Side-chain changes in a minibinder against a bacterial cupin type-2 domain-containing protein

Target sequence: MDQKRAIIGKAKEVKPLIINNEMTKDVEKRILIGKSNYGAPNFVMRLFTVKPGGYSPRHSHRWEHEIFIVKGKAEVYDGEKYNIVEAGSFIFVPGGIEHQLKNAGDEELEFICVIPTSADEE

Starting sequence of the 90-residue minibinder: SHLFKSGMIYETPLRDTKGKVKTVFVKFKDDGSVKVLNIATNETKKYGKDDLKVLKEEKEGDNVKVTIRLKDKDGKITDYSAEIPARKNQ

Computed backbone of the complex, before any changes:
Amino acid sequence: MDQKRAIIGKAKEVKPLIINNEMTKDVEKRILIGKSNYGAPNFVMRLFTVKPGGYSPRHSHRWEHEIFIVKGKAEVYDGEKYNIVEAGSFIFVPGGIEHQLKNAGDEELEFICVIPTSADEE
Amino acid sequence: SHLFKSGMIYETPLRDTKGKVKTVFVKFKDDGSVKVLNIATNETKKYGKDDLKVLKEEKEGDNVKVTIRLKDKDGKITDYSAEIPARKNQ
């Protein structure tokens, strides 16, 4: 895709994928920028919204995360213990580290999560 | 096993021999069985301890590239490649 100008969009206009399964509760995933939607070659920027009581899976994988908490409070598993963090916090999850983010508050938790394009091969 | 920690959920793309890819959550249980959840479809498949075989493993830095043979309930065998973090405590 040959882009001649910057692309400007609004996250709320991106349709979320609703995720509820045995391992993930009340999570909305929006791919804001990635290979499939703008031909981004290196990074996938995703916005996650997690309802009160919701959580991502506690899991491990080969790729890293770069995470910034936009809104709310999270309980974050760092590979050894859970930590409470709030909006303005950043989290680096090296590849292979077991991790989870849980909504620790009464409001929606929102965070940006960046992964390499090699992690998003489908 | 030395590759997989019981109870841990791994996220990995699985690539079959035809080049098709699906991203899954994989959880190994204490009895040696494994649960595989396709993230896109929410379809869950279960394989008993005798229905999974590691055919090949190659350490690549902090990760291990594996070839896994899975046998479904109908006896159909499919081989997959995946890449998982190397296990620290063996």

The site on this cupin protein consists mostly of loops. It takes in target Leu17 to Thr24, the stretch from target Pro57 to Trp63, target Gly96 and Glu98, and the acidic end of the chain, target Asp120 to Glu122. At the start, binder strand 1 forms backbone hydrogen bonds with target Ser60 through Ile9 and Glu11.

All structures and binding effects described here are computed rather than measured. Each design is made from and compared with the parent, the best design up to that point. Residues belong to the binder unless assigned to the target.

Introducing Phe25 to Met and Lys35 to Tyr leaves predicted affinity about the same. On strand 2, methionine covers target Met23 and Pro57 as phenylalanine does, suggesting that either hydrophobic side chain serves. On strand 3, Tyr35 rests against target Glu22 without the lysine's salt bridge. The parent is kept.

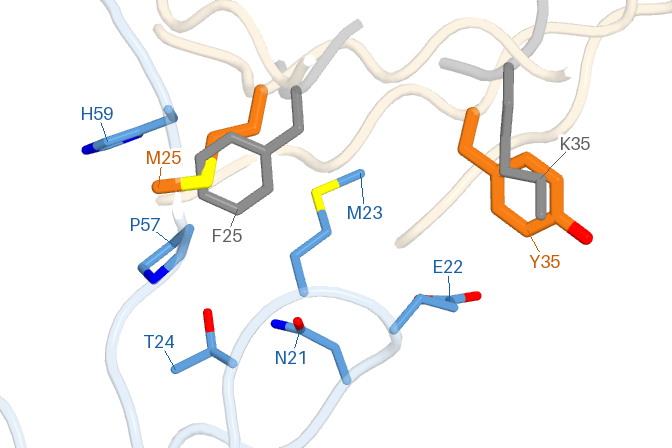
Phe25 to Met and Lys35 to Tyr near target Glu22, Met23 and Pro57, with old side chains gray, new ones orange and target residues blue. Throughout, dashed lines are the polar contacts of just the one model drawn; some don't hold up in repeat predictions, and the text doesn't count them.

Against the parent, the design with Tyr10 to Leu and Asn42 to Thr loses heavily on predicted affinity. Tyr10 on strand 1 only grazes target Ser60, and Asn42 on strand 4 lightly meets target Asn20 and Asn21. The variant cannot be placed reliably, which such faint contacts do not explain.

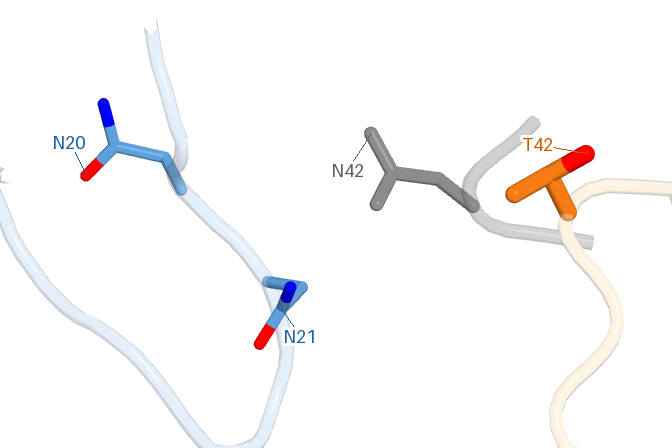
Asn42 to Thr, overlaid on the parent's pose, beside target Asn20 and Asn21.

Changing Met8 to Leu and Arg15 to Glu is expected to leave the binder far less able to bind. In the parent, these strand 1 residues lie against target Glu98 and form a salt bridge with target Glu121, respectively. No convincing complex emerges. Glutamate may be repelled by the target's acidic end, though neither change is tested alone.

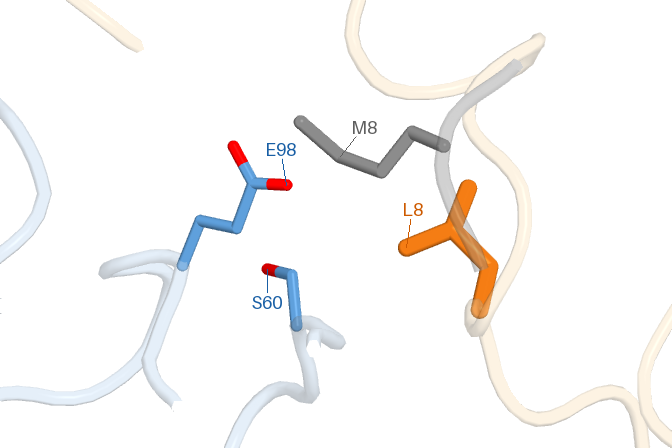
Met8 to Leu, overlaid on the parent's pose, with target Ser60 and Glu98.

With Glu11 to Val, Pro13 to Leu and Lys22 to Glu in place, modelled binding is much weaker, and the binder's position is uncertain. Valine cannot reproduce the side-chain hydrogen bond from Glu11 to target His59. In the parent, Pro13 touches target Trp63 and Lys22 has no stable partner. The three effects cannot be separated here.

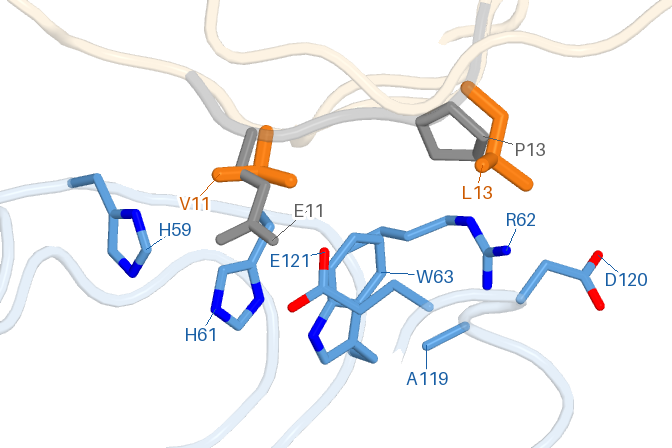
Glu11 to Val and Pro13 to Leu near target His59, His61 and Trp63.

Introducing Ile9 to His sharply decreases predicted affinity. Isoleucine sits against target Met23 and His59 while its backbone pairs with target Ser60, whereas the variant finds no dependable pose. A polar ring probably fits poorly where an aliphatic side chain supports the strand pairing.

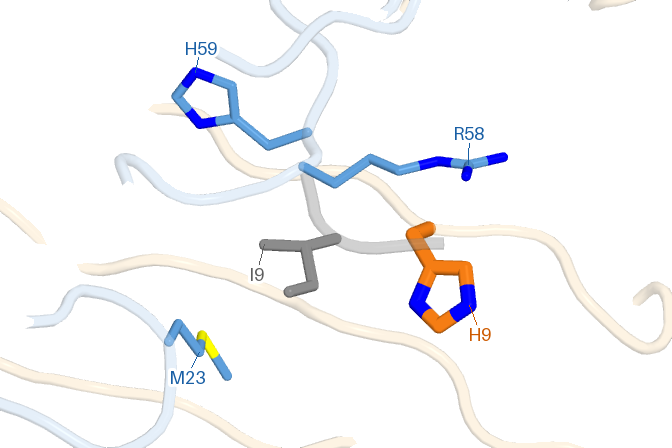
Ile9 to His, overlaid on the parent's pose, among target Met23, Arg58 and His59.

The Glu83 to Ser design falls far behind the parent on computed affinity. Glu83, on strand 7, lies along target Arg62 and forms a salt bridge with it. Serine is short and uncharged, and the lack of a reliable complex suggests that this pairing is an anchor.

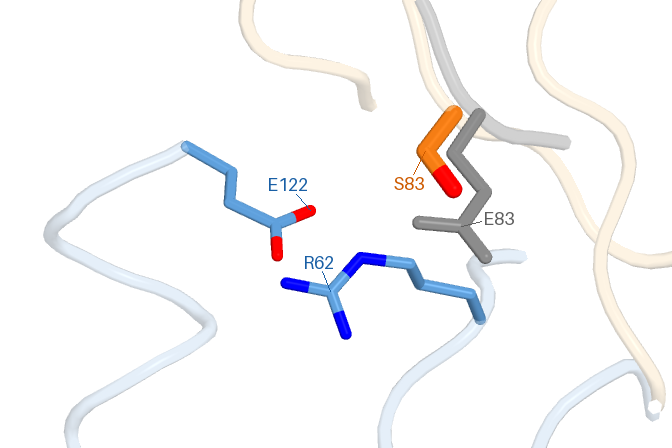
Glu83 to Ser with target Arg62 and Glu122.

Changing Glu11 to Lys and Asn63 to Phe is predicted to leave the binder about as able to bind. Lys11 keeps the backbone pairing and packing, trading the hydrogen bond to target His59 for a salt bridge with target Glu121, while Arg15 switches to target Asp120. On strand 6, Phe63 retains target Arg62 and reaches target Gly95. These exchanges may balance, and the parent stays.

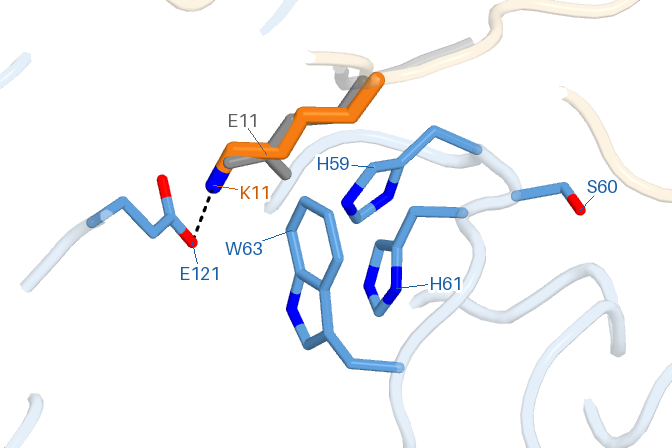
Glu11 to Lys near target His59, His61, Trp63 and Glu121.

With Lys22 to Ser and Ala40 to Lys in place, predicted binding is stronger than for the parent. Neither original residue makes lasting contact. Lys40 now reaches from a loop to form a salt bridge with target Glu122, which Ser22 on strand 2 just brushes. The new charge pair is a plausible cause, although it is not isolated. Both changes are carried forward.

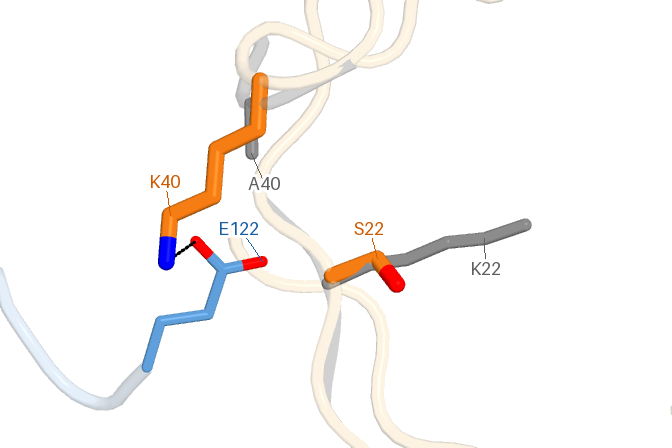
Ala40 to Lys and Lys22 to Ser with target Glu122.

Introducing Tyr10 to Thr and Glu11 to Thr decreases computed affinity. Position 10 remains marginal to the interface. Thr11 preserves the hydrogen bonds to target His59 and Ser60 but no longer packs against that histidine, and Arg15 loses its salt bridge with target Glu121. The shorter side chains may seat strand 1 less well.

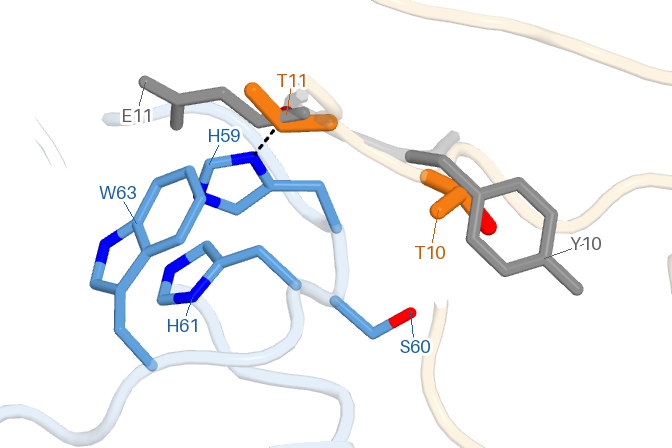
Tyr10 to Thr and Glu11 to Thr beside target His59, Ser60, His61 and Trp63.

Against the parent, the Pro85 to Gln design loses on predicted affinity. Proline on strand 7 nestles against target His61, Arg62 and Gly96. Glutamine gains target Gly95 but gives up the histidine, suggesting that the compact ring fits better between these loops.

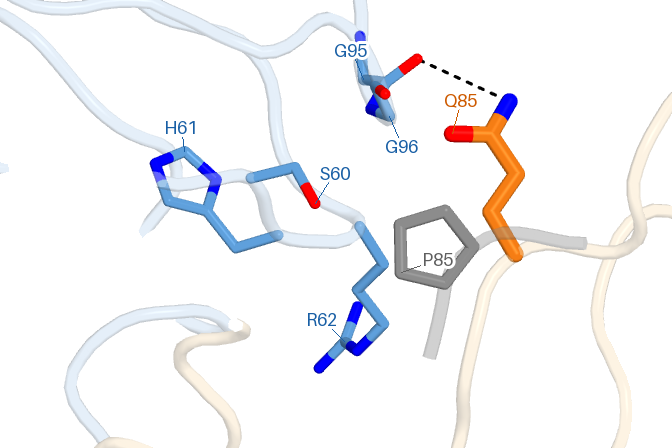
Pro85 to Gln among target His61, Arg62, Gly95 and Gly96.

Changing Pro13 to Leu alone is expected to leave the binder better able to bind. Its contact moves from target Trp63 to target Ala119, perhaps because the longer nonpolar side chain reaches the target's helix. The earlier loss involving Leu13 therefore probably reflects the accompanying changes or their combination. Leu13 is carried forward.

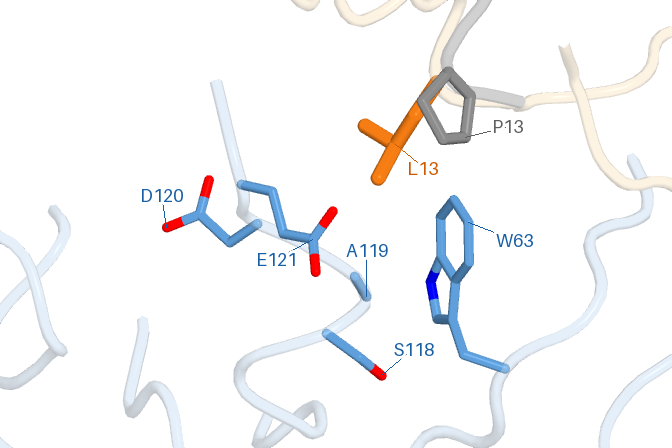
Pro13 to Leu near target Trp63, Ala119 and Glu121.

With Leu37 to Val, Ile39 to Gln and Ala82 to Leu in place, modelled binding is stronger. Val37 on strand 3 keeps target Asn21 and adds target Met23, loop residue Gln39 only skims the surface, and position 82 still has no steady contact. Ile9 also gains target Pro57, Phe25 gains target His59, and Asn42 hydrogen-bonds to the backbone of target Ile18. The interface appears to settle more closely, with no single change clearly responsible. All three enter the parent.

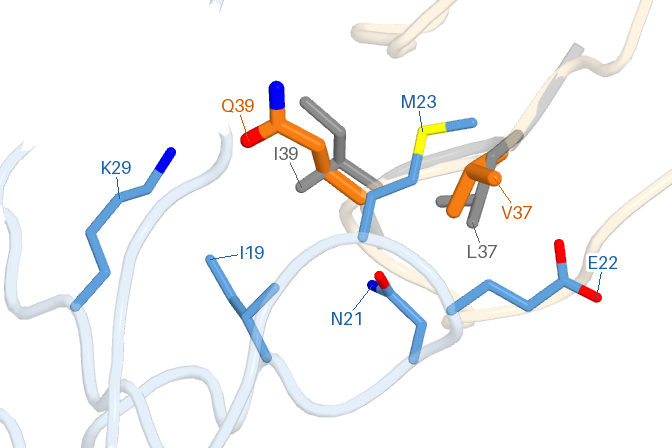
Leu37 to Val and Ile39 to Gln near target Ile19, Asn21, Met23 and Lys29.

Introducing Lys40 to Tyr and Pro85 to Glu greatly decreases predicted affinity. Tyr40 leans on target Leu17, whereas this parent's lysine only brushes that residue and target Glu122. Glu85 leaves target His61 and Gly96 for target Arg62, against which Asn63 and Glu83 no longer pack. The new glutamate may compete for the arginine.

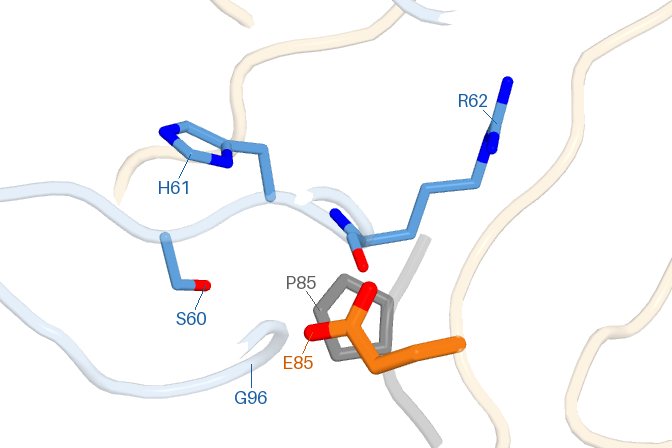
Pro85 to Glu with target His61, Arg62 and Gly96.

The design with Ile9 to Leu and Glu11 to Tyr trails the parent by a wide margin on computed affinity. Leu9 loses target Pro57, Tyr11 retains only target Trp63, and neither backbone bonds to target Ser60. The altered shapes probably disrupt the strand pairing.

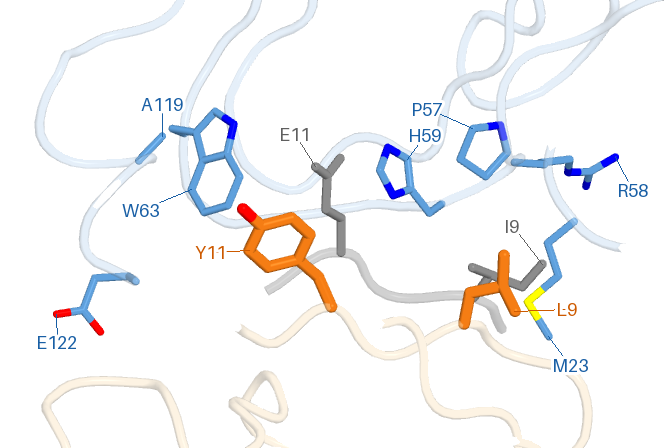
Ile9 to Leu and Glu11 to Tyr near target Met23, Pro57, His59 and Trp63.

Changing Met8 to Lys, Tyr10 to Gln and Pro85 to Tyr is predicted to leave the binder much less able to bind. Lys8 forms a salt bridge with target Glu98 but approaches the like charge of target Arg58, while Gln10 stays peripheral. Tyr85 exchanges target His61 and Gly96 for target Arg62, and Leu13 and Arg15 lose their hold near the target's end. Repulsion and added bulk may both contribute.

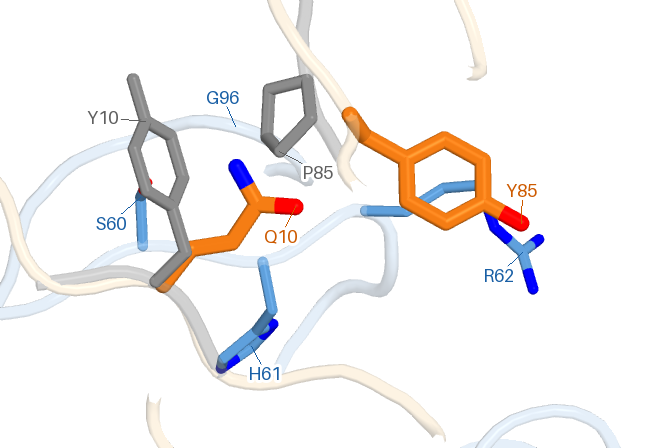
Pro85 to Tyr and Tyr10 to Gln beside target Ser60, His61, Arg62 and Gly96.

With Leu13 to Gln, Lys40 to Tyr and Glu83 to Tyr in place, expected binding is far weaker. Gln13 replaces leucine's packing on target Ala119 and Glu121 with hydrogen bonds to the nearby target backbone, and Tyr40 again meets target Leu17. Tyr83 touches target Arg62 without a salt bridge, a likely cost given the serine result.

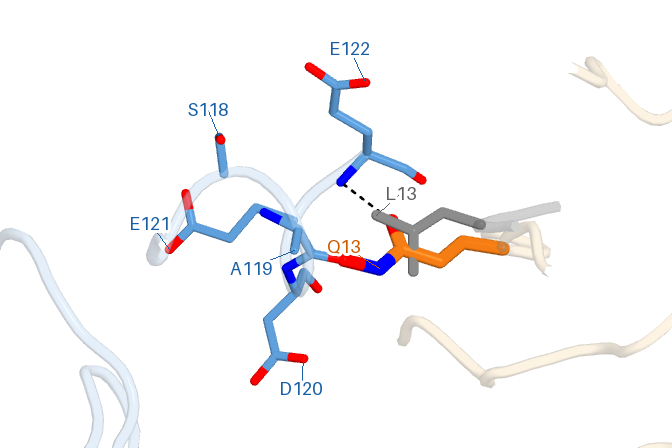
Leu13 to Gln alongside target Ser118 to Glu122.

Introducing Leu13 to Tyr and Asn63 to Glu strongly decreases modelled affinity. Tyr13 keeps leucine's partners and adds target Trp63 and Glu122, while Glu63 still rests on target Arg62. Glu83 comes near the like-charged target Glu121, but the contacts otherwise do little to explain the loss.

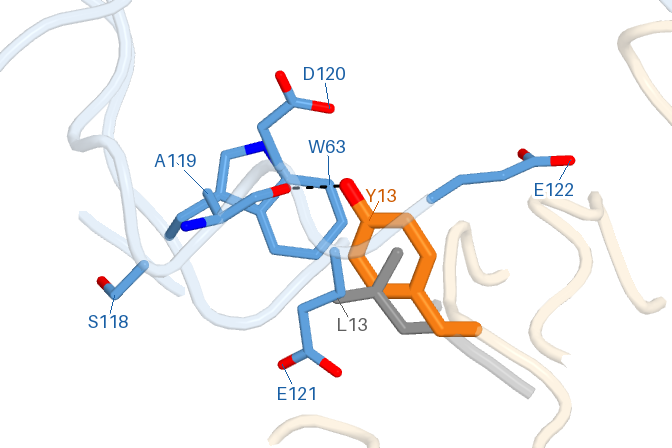
Leu13 to Tyr among target Trp63, Ala119, Glu121 and Glu122.

Against the parent, the design with Ser22 to Lys, Lys35 to Arg and Asn42 to Ile loses heavily on predicted affinity. The binder shifts, and none of the new side chains engages the target steadily. The Lys35 salt bridge with target Glu22 disappears, as do the hydrogen bonds from Asn42 to target Ile18, Asn20 and Asn21, which isoleucine's side chain cannot make. These polar links may help fix the binder's orientation.

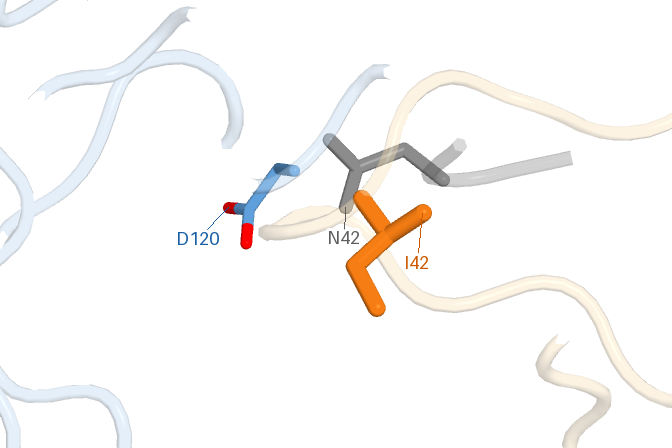
Asn42 to Ile, with the parent overlaid on the new pose and target Asp120 drawn.

The best design overall carries Pro13 to Leu, Lys22 to Ser, Leu37 to Val, Ile39 to Gln, Ala40 to Lys and Ala82 to Leu. Its interface is modelled with confidence, and it is predicted to bind far better than the start.

Its sequence: SHLFKSGMIYETLLRDTKGKVSTVFVKFKDDGSVKVVNQKTNETKKYGKDDLKVLKEEKEGDNVKVTIRLKDKDGKITDYSLEIPARKNQ

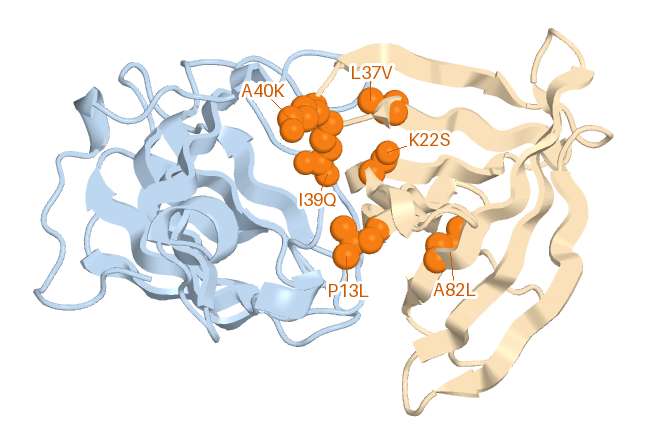
The whole final complex, with the target pale blue, the binder pale orange and side chains that differ from the start as orange spheres.

The predictions favor a binder whose strand 1 pairs with target Ser60 through positions 9 and 11. Single changes give the firmest guidance: aliphatic Ile9 against target Met23 and His59, nonpolar Leu13 against target Ala119, acidic Glu83 at target Arg62, and compact Pro85 against target His61 and Gly96.

Combined changes more tentatively favor a long, flexible residue at 11, hydrophobic residues at 25 and 37 over target Met23, and hydrogen-bonding Asn42 beside target Asn21. They also support positive charge at 15 and 40, facing the target's acidic end. The models disfavor a polar ring at 9, removal of the charge at 83, larger residues at 85, like charges brought together, and any change that opens the backbone pairing.